# Reading a nanobody interface on PilT

The nanobody in this case covers a patch of helices and connecting loops on a protein annotated as the twitching motility protein PilT, from Pseudomonadota. The surface mixes leucines, prolines and aromatic rings with charged and polar side chains.

Target sequence: MSVVVMDASALLALLLKEPGAALVRSHLDDAAMTTVNLAEVVSYYAKQGLPRLSIEALLKPFPIEIIPVDIDLSYDAGMLRPLTLAGGLSLGDRCCLALARRMNRPALTGERRWPEIAEAAGVRVELIR

Starting nanobody: QVQLVESGGGLVQAGGSLRLSCAASGYIGSIILVGWFRQAPGKEREGVAAMTIEFDYPLYADSVKGRFTISRDKGKNTVYLQMDSLKPEDTATYYCAALYILGGRDSKLQWGQGTQVTVSS

In silico complex, binder last:
């Protein structure tokens, strides 16, 4: 039963031991993440040459609930574009916000711009740092 | 910087065993994952086994599960790959690799020089 939805920046902060990592760790037993945000984390390591096995090993200790982006969530993420028009939130960002809204749970992120933008979409944001 | 040196490769008959070693030196406190990779002639390099430093949690490629074991000796900063029940298909250059944190959202994958494993039928 997940109580926060994480974006890629939050998970990377944990994996790279950045400021905010301890807060992210405190949520791991009840965190969710979309498959698109997972792909962003995977892409970070893949471009450095890590094969899938090594990336899976990095993620295996963390019991994050991975939620596929279905058709309805895809429309929801797309419809968030007008509310985030000036902010330049990525598709991955909007997928995270859409899932958080669907679940009626806060989004967990390291992105400082999110609180202003996400509240227009009805999503509460918790900054990790 | 991290330096990695592999050893233990060689020629062995099918069904035999080898133990590869990878000695790490330099700035080793920032290593978060170690792994073994292999590359056969004409093929892409593939992951064989990996483990995180914090959790010692190994993962294996399907092709080696039950036959290969990754482990490490914290006191010697050495990672091992025990290879049992070797097959000719395991013939490759085996590489040790370490992923370490540089700070500021930077990380680096460091490779060793490789050691040859040849399994004769």
């Amino acid at each position: 039963m997940s109580v926060v939805v994480m974006d890629a920046s939050a998970l990377l902060a944990l994996l790279l031991k950045e400021p905010g990592a301890a807060l992210v760790r405190s949520h791991l037993d009840d965190a969710a993440m979309t498959t698109v945000n997972l792909a962003e984390v995977v892409s970070y390591y893949a471009k450095q040459g890590l094969p899938r096995l090594s990336i899976e090993a990095l993620l295996k200790p963390f019991p994050i609930e991975i939620i596929p982006v279905d058709i309805d969530l895809s429309y929801d993420a797309g419809m968030l574009r007008p509310l985030t028009l000036a902010g330049g939130l990525s598709l991955g960002d909007r997928c995270c916000l859409a899932l958080a809204r669907r679940m009626n749970r806060p989004a967990l992120t390291g992105e400082r711009r999110w609180p202003e933008i996400a509240e227009a979409a009805g999503v509460r944001v918790e900054l990790i740092r | 910087q991290v330096q990695l040196v592999e050893s233990g490769g060689g020629l062995v008959q099918a069904g035999g065993s080898l133990r590869l070693s990878c000695a790490a030196s330099g700035y080793i406190g920032s290593i978060i994952l170690v792994g073994w990779f292999r590359q056969a002639p004409g093929k892409e390099r593939e992951g064989v086994a990996a483990m995180t430093i914090e959790f010692d949690y190994p993962l294996y490629a399907d092709s080696v599960k039950g036959r290969f074991t990754i482990s490490r000796d914290k006191g010697k900063n050495t990672v091992y790959l025990q290879m049992d029940s070797l097959k000719p298909e395991d013939t490759a250059t085996y590489y040790c690799a370490a992923l370490y944190i540089l700070g500021g959202r930077d990380s680096k994958l460091q490779w060793g020089q490789g050691t040859q494993v040849t399994v004769s039928s």

Residues are numbered sequentially along each chain, with no antibody numbering scheme. All structures are computed, and every effect comes from comparing predicted complexes rather than from measurement. Each variant is built on the best design so far and judged against it.

## CDR2 and the hydrophobic center

The T52N variant is predicted to bind more tightly than the starting design. In CDR2, the threonine rests against target L58. Asparagine keeps that contact, reaches target P61 and hydrogen bonds to the L58 backbone. Its amide plausibly suits a spot where a helix ends and backbone groups become available. The edit is carried forward.

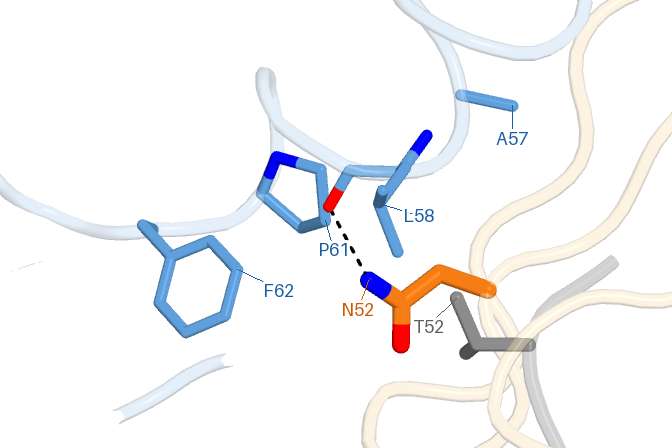
T52N beside target A57, L58, P61 and F62, with the old side chain gray, the new one orange and target residues blue. Dashes in these pictures mark polar contacts in a single prediction; a bond that most other predictions lack is treated as absent in the text.

The combination of M51W, F55L and L99D looks like a large step backward in predicted binding. In CDR2, position 51 only grazes target A57 with either side chain, and leucine at 55 keeps the phenylalanine's contacts with target P61 and F62. In CDR3, aspartate at 99 stays near target L50 but loses target Y45. A charge in this hydrophobic spot is a likely cost, though the edits are not tested apart.

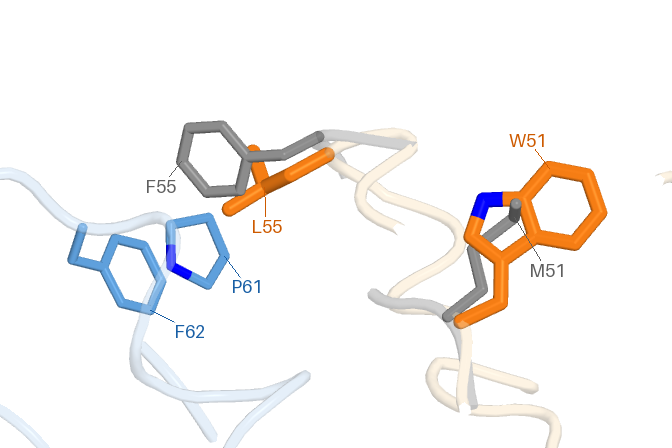
F55L and M51W, with target P61 and F62.

With L33M, L99W and K108D in place, the binder is predicted to fall far short of the best design so far. Methionine at CDR1 position 33 trades target A57 and L58 for L50, and binder I32 also leaves target L58. Tryptophan at 99 keeps target Y45 and L50 and adds Q48, while position 108 loses a marginal contact with that glutamine. The larger ring may displace CDR1, but so may the methionine.

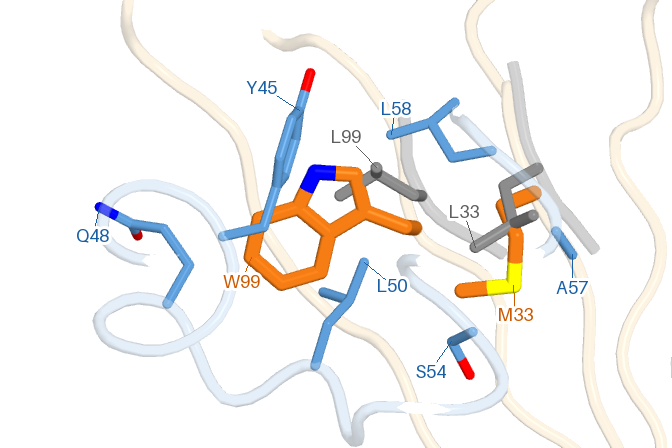
L99W and L33M among target Y45, Q48, L50, S54, A57 and L58.

## CDR3 and the surface around target L16

The prediction for R105F with L109Y is a gain in binding. Arginine at 105 forms a salt bridge with target E18 but also lies near the like charge of target R129. Phenylalanine gives up both and lies against target K17, E18 and P19. Tyrosine at 109 keeps the leucine's contact with target L50, adds P51 and hydrogen bonds to target S54. Relief of repulsion and broader ring contacts could each contribute, and both edits are kept.

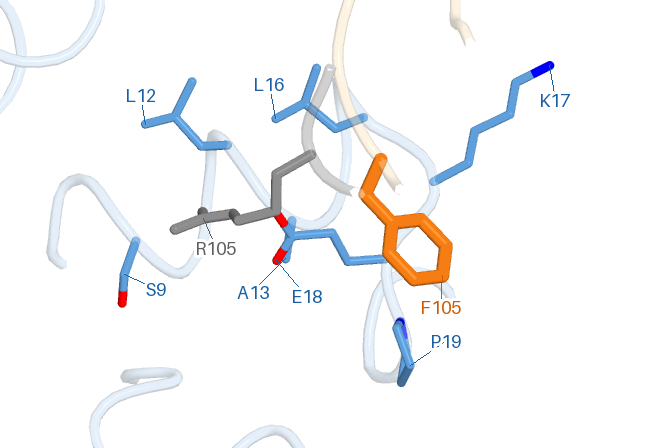
R105F beside target S9, L12, A13, L16, K17, E18 and P19.

D106E, in CDR3, is modeled as leaving binding about unchanged. The aspartate hydrogen bonds to target Y44, whereas the longer glutamate only brushes Y44 and L16. Meanwhile binder F105 shifts toward target A13 and L16, and the backbone of binder G104 bonds to target E18. These exchanges may cancel out. The best design so far keeps its aspartate.

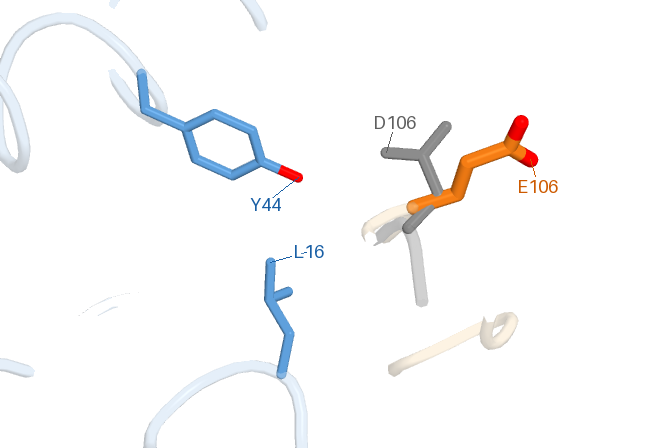
D106E with target L16 and Y44.

The I101P variant is predicted to bind less tightly than the best design so far. Proline keeps the isoleucine's contact with target L16 and adds K17, but binder L99 loses target Y45 and L58, and binder F105 loses target K17. Proline restricts the backbone, and in this setting it may hold CDR3 in a less suitable shape. The edit is set aside here.

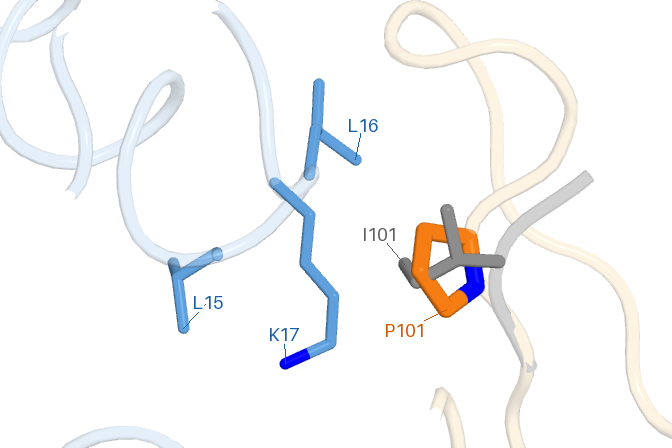
I101P next to target L15, L16 and K17.

## The polar contacts of CDR2 and CDR3

Together, N52D, E54R and L59I look like a major setback for predicted binding. No reliable placement of the binder emerges, so the new contacts are unknown. Beforehand, binder N52 bonds to the backbone of target L58, binder E54 pairs with target R25, and binder L59 lies along target L53, E56 and A57. Aspartate lacks the amide's hydrogen bond donor and arginine reverses the paired charge, so either could be responsible.

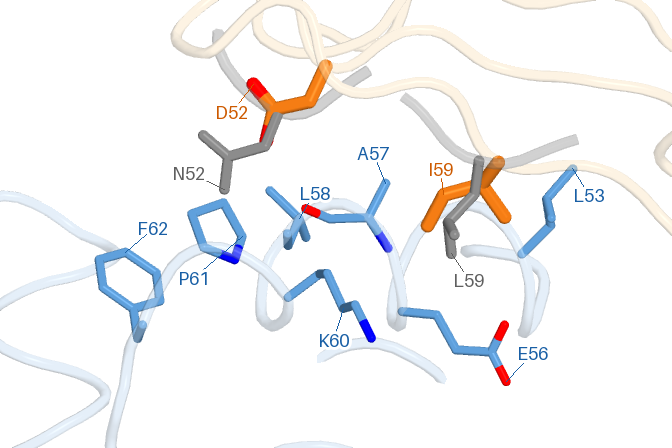
L59I and N52D with target L53, E56, A57, L58, K60, P61 and F62.

With D106W, the binder is expected to underperform the best design so far. The hydrogen bond to target Y44 disappears, and tryptophan finds no lasting contact. Glutamate loses the same bond without a penalty, so the cost more likely comes from the bulky ring or the missing negative charge.

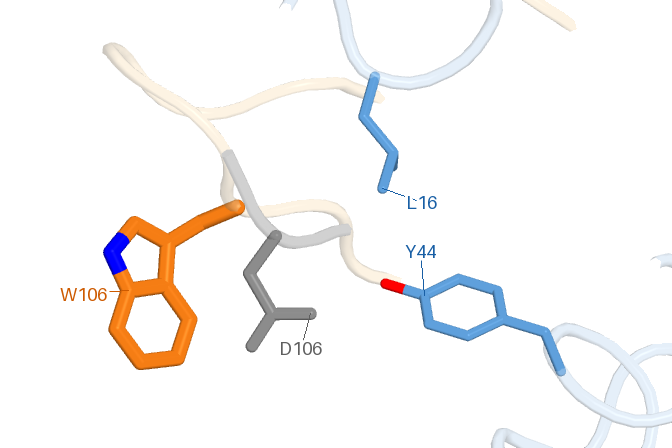
D106W near target L16 and Y44.

The computed verdict on L33E with F55Y is no appreciable change in binding. Glutamate at 33 loses target A57 but stays against S54 and L58 and hydrogen bonds to the serine. Tyrosine at 55 preserves the ring contacts with target P61 and F62 and adds a hydrogen bond to target R25. A polar group seems tolerable at 33 when it has a partner, although the tyrosine could be masking a cost. Neither edit is kept.

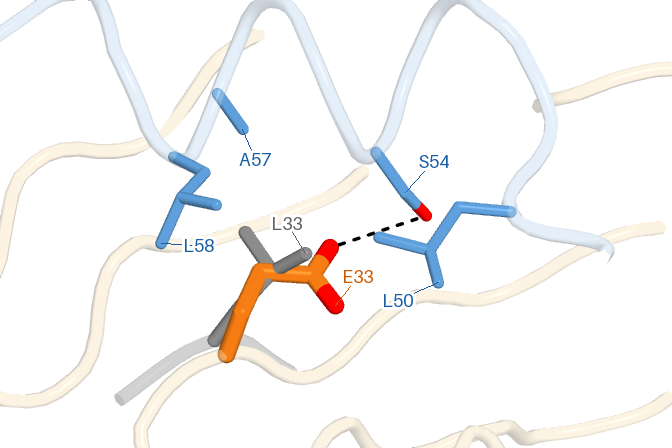
L33E among target L50, S54, A57 and L58.

S107G, in CDR3, is modeled as severely impairing binding. The serine hydrogen bonds to target Q48, while glycine makes only glancing contact with Q48 and L50. Binder L99 also loses target Y45 and L58. This lone edit suggests that the small hydroxyl side chain anchors the loop, with glycine's flexibility perhaps adding to the loss.

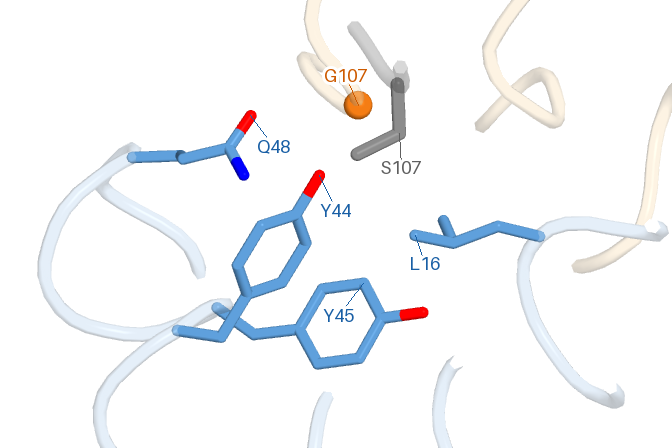
S107G with target L16, Y44, Y45 and Q48.

## Where the three loops meet the target

The variant carrying L33Y, N52R and F105N is predicted to bind far less tightly than the best design so far. Its position on the target is too uncertain for contacts to be read. The edits replace a leucine against target S54, A57 and L58, an asparagine bonded to the target backbone, and a ring beside target E18. Crowding at 33 and 52 or lost hydrophobic surface at 105 are possible causes.

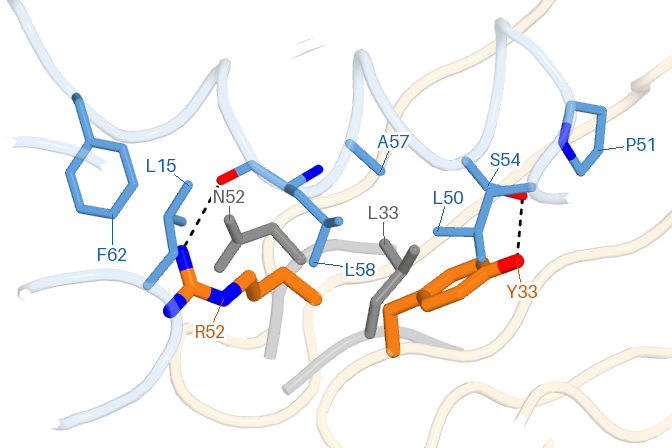
L33Y and N52R with target L15, L50, P51, S54, A57, L58 and F62.

The combination of P58I, I101P and D106E looks like an improvement in predicted binding. CDR2 position 58 has no stable target contact before or after. Binder P101 meets target L16 and K17, and binder E106 only skims target L16 and Y44, as each does alone. Elsewhere, binder N52 adds a bond to the backbone of target A57, and framework R45 bonds to that of target G49, while binder Y109 loses its bond to target S54.

Alone, I101P is unfavorable and D106E neutral. Removing the proline at 58 may let the binder settle differently, or the edits may depend on one another, but P58I is never tested alone. All three are carried forward.

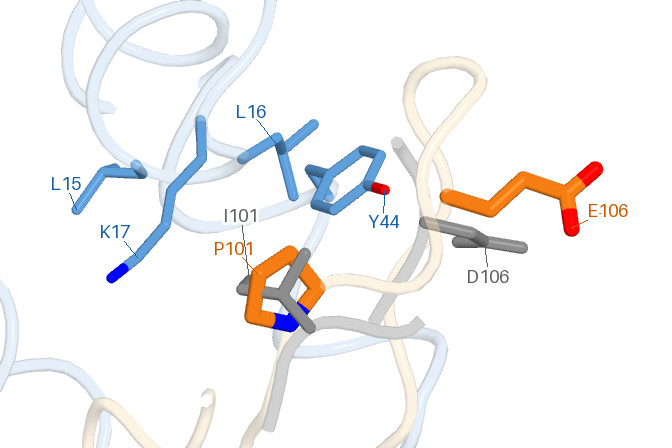
I101P and D106E with target L15, L16, K17 and Y44.

With S30D, E54R and Y57S, the binder is predicted to trail the best design so far. Arginine at 54 loses the salt bridge to target R25 and bonds to the backbone of target L15, close to the like charge of target K17. Serine at 57 gives up most of the tyrosine's contact with target A57, K60 and P61, and CDR1 position 30 loses a faint contact with target K17. Poorer charge pairing and reduced surface coverage are both plausible costs.

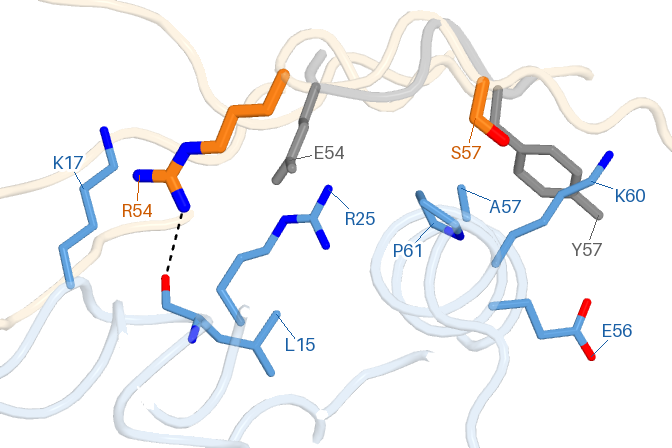
Y57S and E54R with target L15, K17, R25, E56, A57, K60 and P61.

## Side chain size in CDR1 and CDR3

The prediction for L99S is a heavy loss of binding. In CDR3, the leucine fits among target Y45, L50 and L58, and serine holds none of them. Binder I32 also comes away from target L58. This single edit points to leucine as a hydrophobic anchor, consistent with the poor predictions for the variants containing aspartate or tryptophan here.

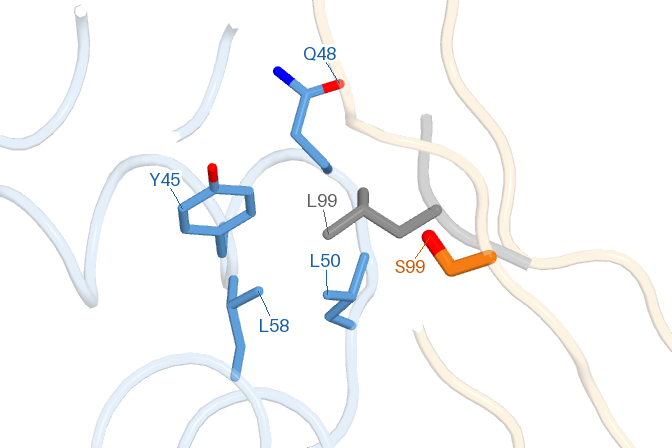
L99S among target Y45, Q48, L50 and L58.

I32A with F105A is modeled as greatly weakening binding. Alanine at 32 scarcely reaches target L58, which the isoleucine contacts. In the best design so far, binder F105 lies against target A13, L16, E18 and R129, and its backbone bonds to target E18 and Y44. Alanine retains none of this and only grazes target Q48. The lost ring looks costly, but its share cannot be separated from that of I32A.

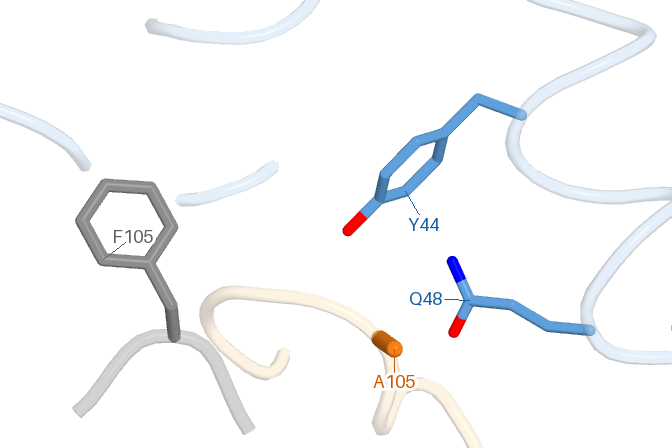
F105A with target Y44 and Q48, the old binder laid onto the new pose.

The variant with L33F and G104A is predicted to bind much less tightly than the best design so far. Phenylalanine at 33 keeps target S54 and A57 but loses L58, as does binder I32. Alanine at 104 loses the backbone hydrogen bond that glycine makes to target E18. The ring may fit poorly, or CDR3 may need a turn that glycine adopts more easily.

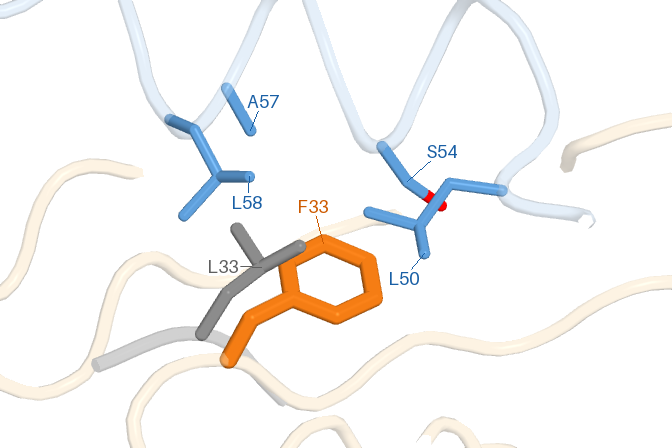
L33F beside target L50, S54, A57 and L58.

## The whole interface

The best design overall carries T52N, P58I, I101P, R105F, D106E and L109Y. It is predicted to bind far better than the start, and its modeled interface is a confident one.

Final nanobody: QVQLVESGGGLVQAGGSLRLSCAASGYIGSIILVGWFRQAPGKEREGVAAMNIEFDYILYADSVKGRFTISRDKGKNTVYLQMDSLKPEDTATYYCAALYPLGGFESKYQWGQGTQVTVSS

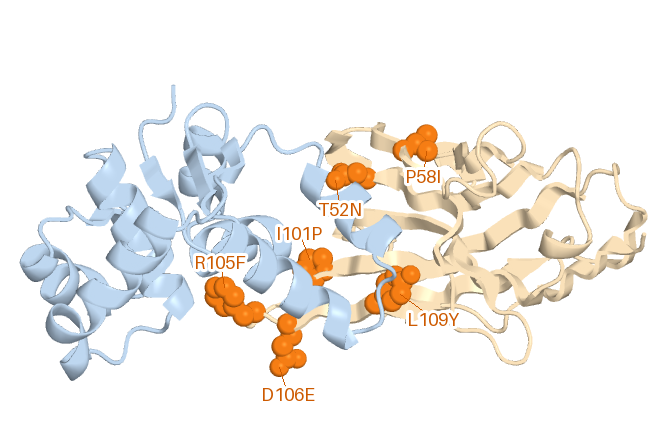
The final complex, with the target pale blue, the binder pale orange and the side chains that differ from the start as orange spheres.

The predictions favor a binder that covers target Y45, L50 and L58 with medium-sized aliphatic side chains, chiefly L99, supported by I32 and L33. They also favor an asparagine at 52 facing the target backbone and a serine at 107 facing target Q48. Single edits support the choices at 52, 99 and 107 most directly.

Evidence from combined edits favors aromatic rings at 105 near target L16 and E18, at 109 near target L50 and P51, and at 55 and 57 around target P61. It also supports an acid at 54 opposite target R25 and a glycine at 104. Either acid serves at 106, while proline at 101 is favored only in the company of P58I and D106E.

The predictions argue against polar or bulky replacements at 99, glycine at 107 and tryptophan at 106. Less directly, they disfavor large rings at 33, charges at 52, a positive charge at 54 and small side chains at 32, 57 and 105.